The target is the divalent cation tolerance protein.

Target sequence: MEQICLVTTVVDARSVADVLAASAVAGRLAAAARVSGPVDSTYWWDGRVETAQEWSVQFKTAPDRLAALVDHVRVAHPYDVPEILVATVGSGNPDYHSWVFDQTRH

Starting nanobody, numbered sequentially along the chain: QLQLVESGGGLVQAGGSMRLSCAASGTISNWQMGWHRQAPGKQRELVAKIGIVKIDYDDSVKGRFTISRDNTKNTVYLQMNSLKVEDTAVYYCAAKNPHSSVWGYWGQGTQVTVSS

All structures and outcomes here were computed, and none was confirmed by experiment.

## Mutant 1: G51→R

With G51→R in place, predicted binding fell. The binder's G51, in CDR2, lay just within reach of target D80, and the mutant could not be placed reliably, perhaps because arginine needed more room. The starting nanobody remained the template, the best design so far.

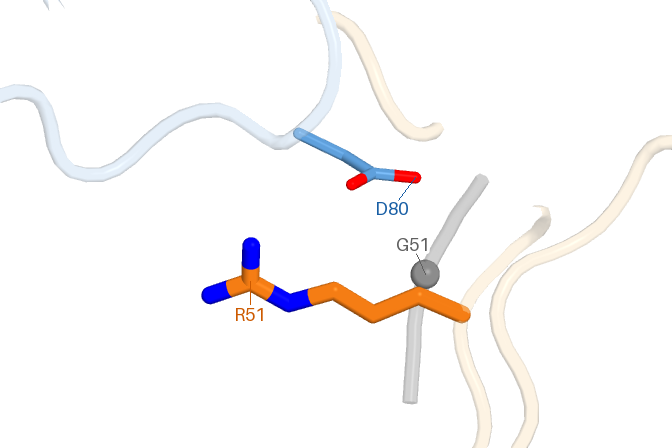
G51→R beside target D80, with the old side chain in gray, the new one in orange and target residues in blue. These views use one predicted model apiece and draw its polar contacts as dashes; only those that persist from model to model count as bonds in the text.

## Mutant 2: I52→M

With I52→M, the binder was predicted to grip the target about as well as before. This CDR2 residue lost its packing against target V81 but kept its backbone hydrogen bond to target D80, suggesting that the packing was dispensable. The template kept I52.

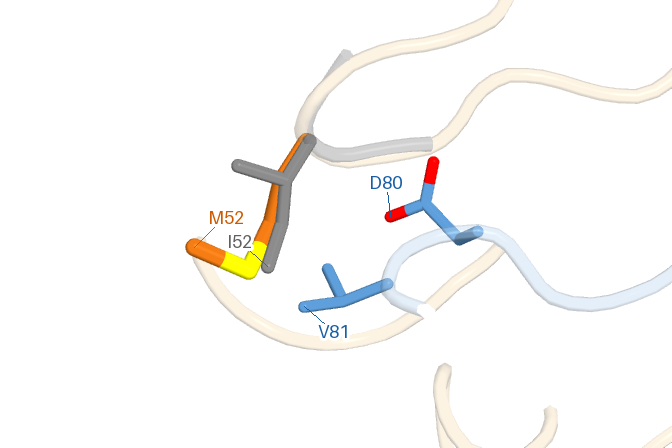
I52→M with target D80 and V81.

## Mutant 3: W31→I

Judged against the template, the W31→I mutant's modelled hold was neither firmer nor looser. Isoleucine in CDR1 still rested against target W45. Elsewhere, binder Y105 gained a hydrogen bond to target D46 while binder N97 lost one to target Y43, possibly an even trade. W31 stayed.

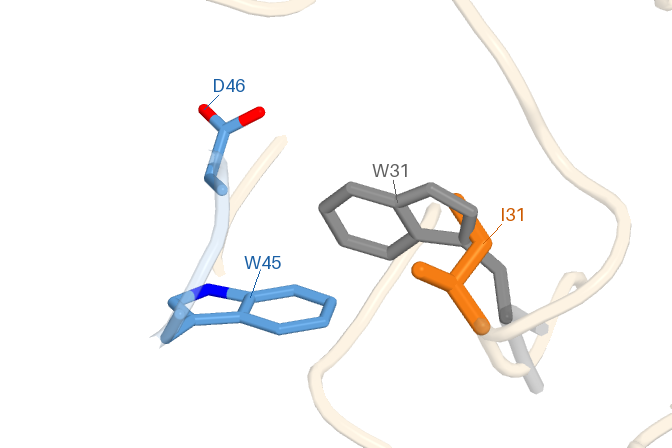
W31→I with target W45 and D46.

## Mutant 4: G104→E

With G104→E in place, computed binding rose, and this mutant became the template. Neither residue made a consistent target contact from this CDR3 position, so the contacts did not explain the gain. Replacing a flexible glycine may have steadied the loop.

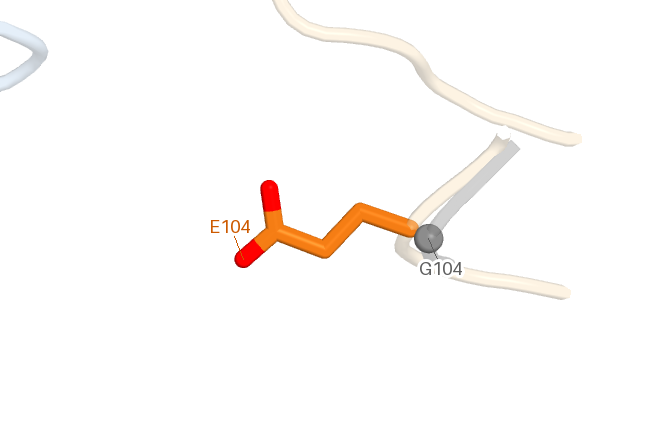
G104→E, with no target residue close enough to be drawn.

## Mutant 5: V102→K

With V102→K, the binder's predicted grip was about the same. Valine and lysine alike only grazed target D12 from CDR3, so the added positive charge found no salt bridge with that aspartate. The change was not kept.

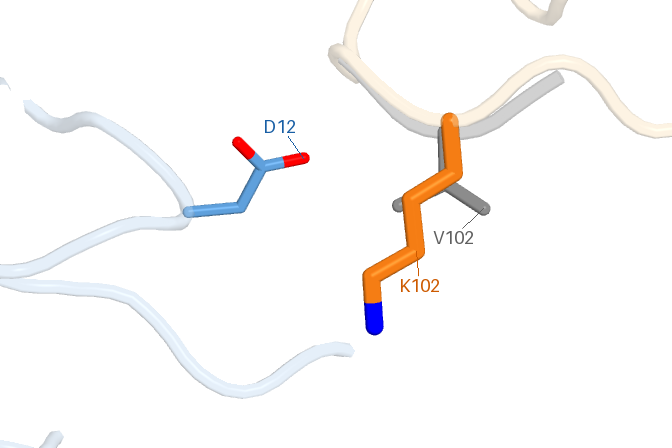
V102→K near target D12.

## Mutant 6: S101→Y

Compared with the template, the S101→Y mutant's predicted hold was far looser, and it was set aside. In CDR3, S101 had hydrogen-bonded to target D12 through both backbone and side chain. The mutant had no dependable binding pose. Tyrosine also carries a hydroxyl, but on a bulky ring that probably could not fit where serine did.

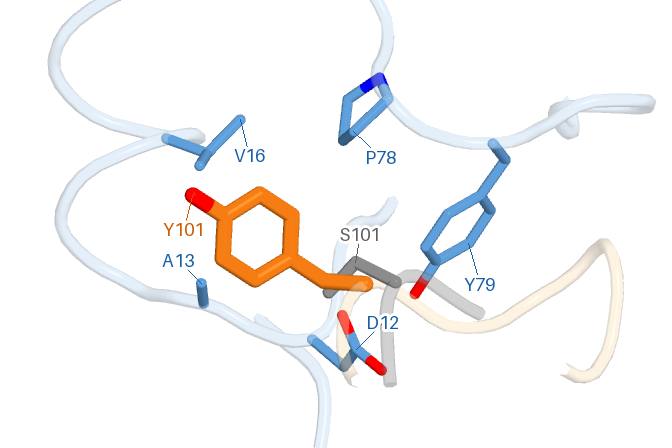
S101→Y with target D12, A13, V16, P78 and Y79.

## Mutant 7: G51→A

With G51→A in place, modelled binding fell, so glycine stayed. Alanine pressed against target D80, but the binder's I52 and V53 lost their backbone hydrogen bonds to it, and binder K54 lost its bond to the backbone of target R74. Even a methyl group apparently displaced CDR2, consistent with the arginine result.

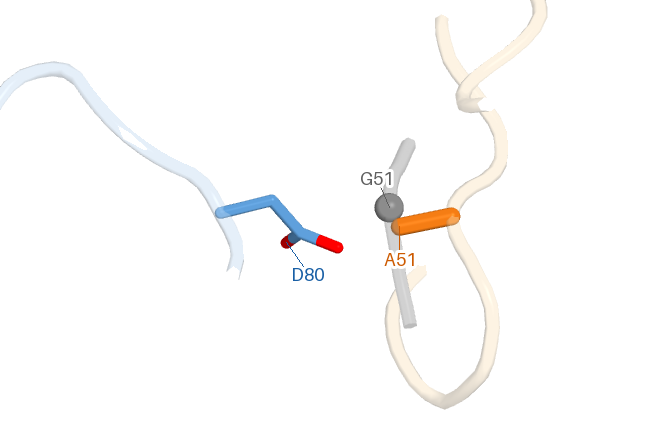
G51→A beside target D80.

## Mutant 8: K49→Y

With K49→Y, the binder was expected to grip about equally well. K49 in CDR2 had only brushed target P78, and tyrosine made no lasting contact, so little seemed to be at stake in this template. K49 was retained.

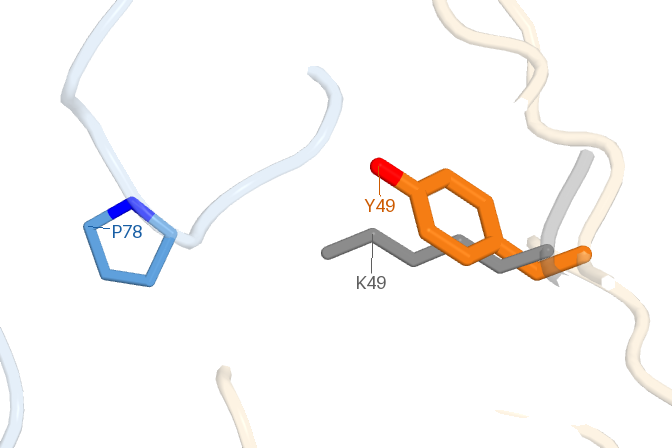
K49→Y near target P78.

## Mutant 9: Q32→V

Against the template, the Q32→V mutant's computed hold was firmer, and the change was carried forward alongside G104→E. Both residues packed against target D80 from CDR1, while binder S100 gained a hydrogen bond to target D12. Compact, branched valine may have made the same contact with less flexibility to lose.

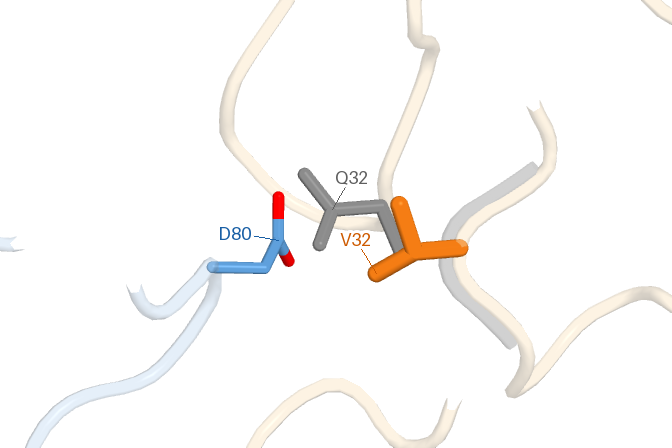
Q32→V beside target D80.

## Mutant 10: V102→K

With V102→K placed in the updated template, predicted binding stayed level. Where valine had merely skimmed target D12, lysine now hydrogen-bonded to its backbone. Binder H99 also gained packing against target Y43, and binder S101 against target P78. These extra contacts brought no evident benefit, and V102 stayed.

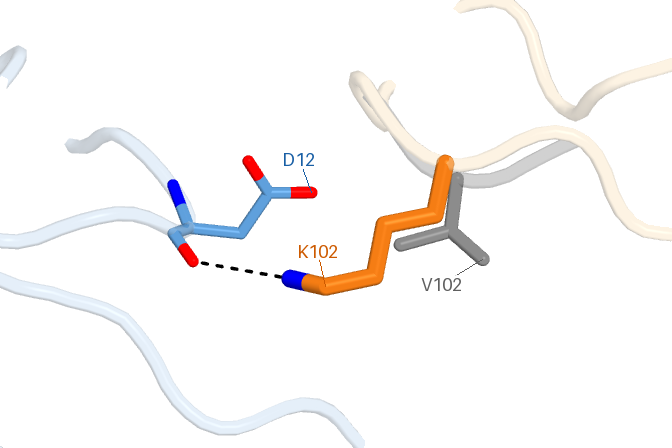
V102→K with target D12.

## Mutant 11: N97→I

With N97→I, the binder was predicted to grip far worse, and the change was dropped. In CDR3, N97 had hydrogen-bonded to target Y43 and lain against target W45. Isoleucine touched both rings but could not form that bond. Binder P98 and H99 also lost packing against target D80 and V81, respectively. New contacts with target P78 and Y79 did not compensate, suggesting that asparagine helped position the loop.

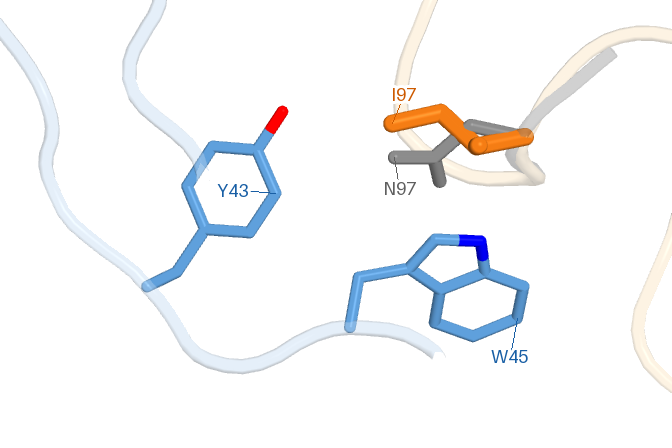
N97→I with target Y43 and W45.

## Mutant 12: I52→Y

Judged against the template, the I52→Y mutant's modelled hold was looser. Tyrosine found no stable contact, the binder's backbone at positions 52 to 54 lost its hydrogen bonds to target D80, and binder K54 let go of target R74. Since flexible methionine had been tolerated, the broad ring probably pushed CDR2 out of position. I52 stayed.

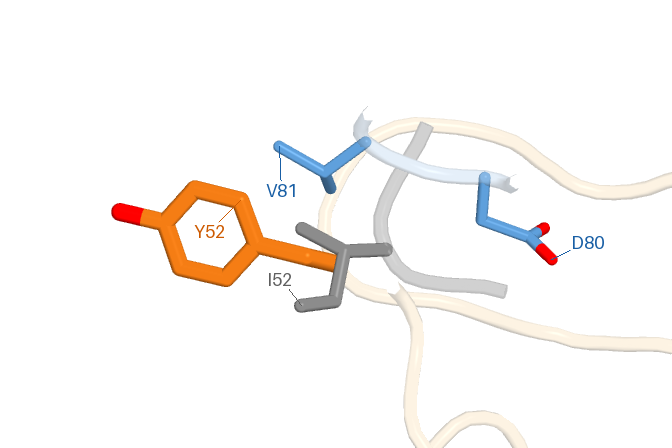
I52→Y with target D80 and V81.

## Mutant 13: P98→S

With P98→S in place, computed binding stayed level. Serine gave up this CDR3 proline's packing against target W45, D80 and V81, but hydrogen-bonded to W45 and preserved the backbone pairing with D80 and V81. New hydrogen bonds from binder N30 and K96 to target D46 and P78, respectively, may also have offset the loss. The template kept proline.

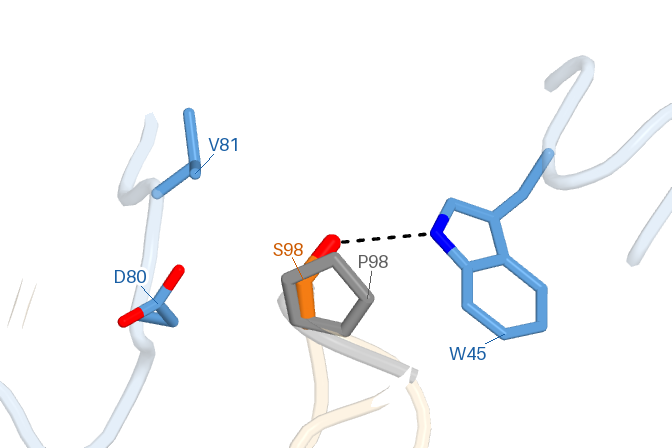
P98→S with target W45, D80 and V81.

## Mutant 14: V102→I

With V102→I, the binder's expected grip was much the same. Isoleucine, like valine, made only glancing contact with target D12. Together with the lysine mutants, this suggested a tolerant position at the rim of the interface. The template was unchanged.

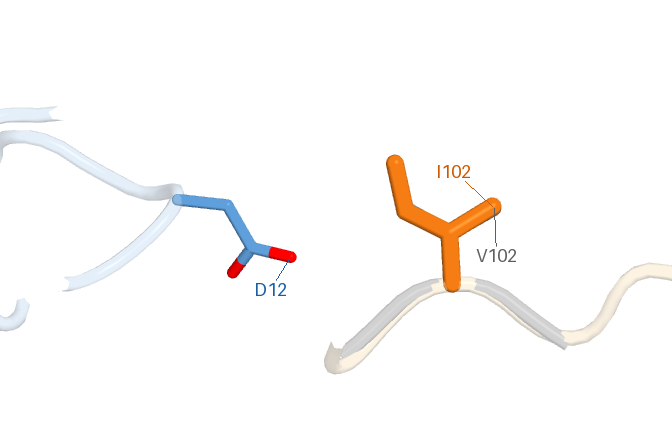
V102→I near target D12.

## Mutant 15: H99→V

Relative to the template, the H99→V mutant's predicted hold was looser, so histidine stayed. H99 in CDR3 had packed against target V81 and hydrogen-bonded to its backbone. Valine touched target Y43, Y79 and V81, but its small nonpolar surface apparently could not repay the lost bond and ring.

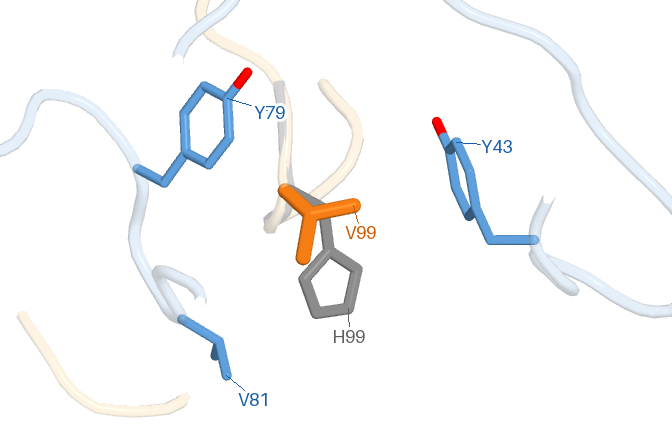
H99→V with target Y43, Y79 and V81.

## Mutant 16: H99→F

With H99→F in place, modelled binding stayed level. Phenylalanine also lacked histidine's hydrogen bond, but settled against target Y43, W45 and V81. Its broad aromatic face plausibly made up the difference where valine could not. The template retained H99.

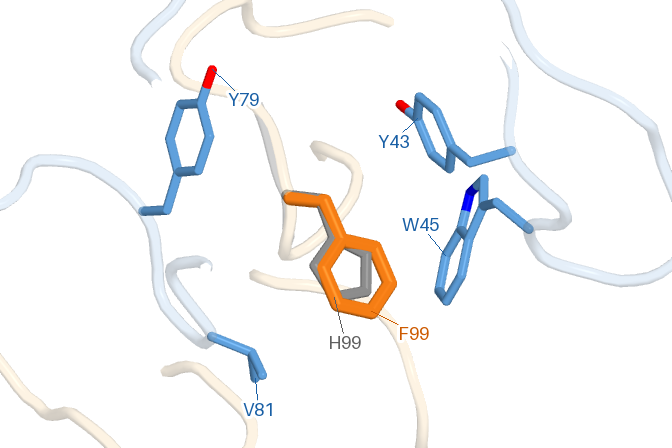
H99→F with target Y43, W45, Y79 and V81.

## Mutant 17: K96→G

With K96→G, the binder was predicted to grip the target better, and the change was kept. In CDR3, lysine had lightly touched target P78, and glycine scarcely reached target W45. Binder E104, however, gained a hydrogen bond to W45, although it also neared the like-charged target E50, and binder S100 lost its bond to target D12. Glycine may have helped indirectly by letting the loop resettle.

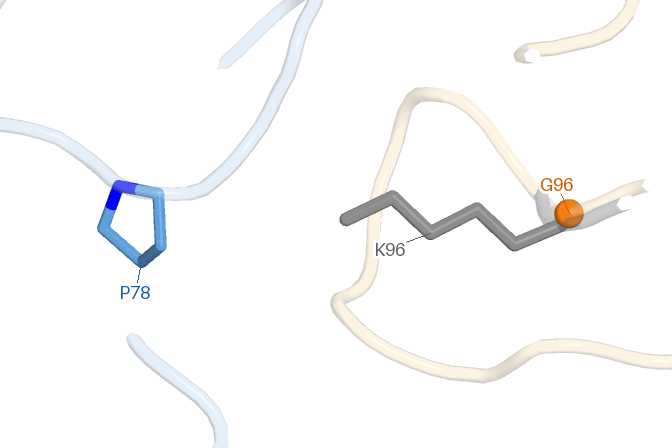
K96→G near target P78.

## The final design

The best design overall combined Q32→V + K96→G + G104→E, and its predicted binding was far better than that of the starting nanobody. In its confidently modelled interface, binder E104 also formed a salt bridge with target R48, and binder K49 hydrogen-bonded to the backbone of target P78.

Final sequence: QLQLVESGGGLVQAGGSMRLSCAASGTISNWVMGWHRQAPGKQRELVAKIGIVKIDYDDSVKGRFTISRDNTKNTVYLQMNSLKVEDTAVYYCAAGNPHSSVWEYWGQGTQVTVSS

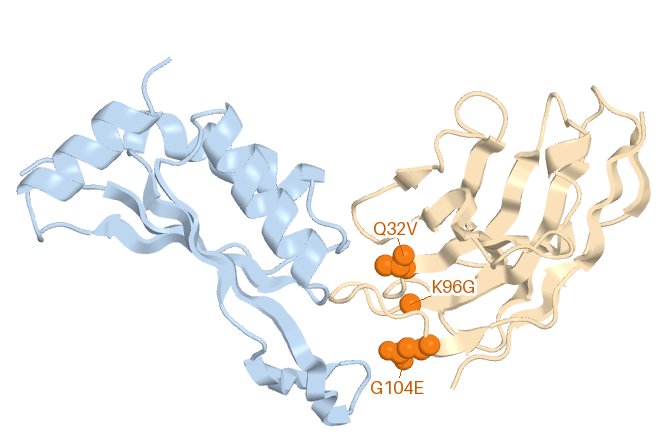
The whole final complex, with the target in pale blue, the binder in pale orange and side chains that differ from the start as orange spheres.

## What the predictions favored

The predictions favored a binder that held the target's H77–V81 loop largely through backbone hydrogen bonds. Binder positions 52 to 54 gripped target D80, binder K54 reached the backbone of target R74, H77 and Y79, and binder position 98 paired with target D80 and V81. This arrangement suited glycine at 51, isoleucine or methionine at 52, and proline or serine at 98.

In CDR3, small polar side chains were favored at 97 and 101: asparagine facing target Y43 and W45, and serine facing target D12. Position 99 preferred a ring, either histidine or phenylalanine. Around this core, the binder fared best with valine at 32, glycine at 96 and glutamate at 104, while positions 31, 49 and 102 tolerated the changes tried.

The predictions argued against adding a side chain at 51, placing a bulky ring at 52 or shrinking 99 to valine, and most strongly against trading the hydrogen bonds of N97 or S101 for nonpolar or aromatic bulk.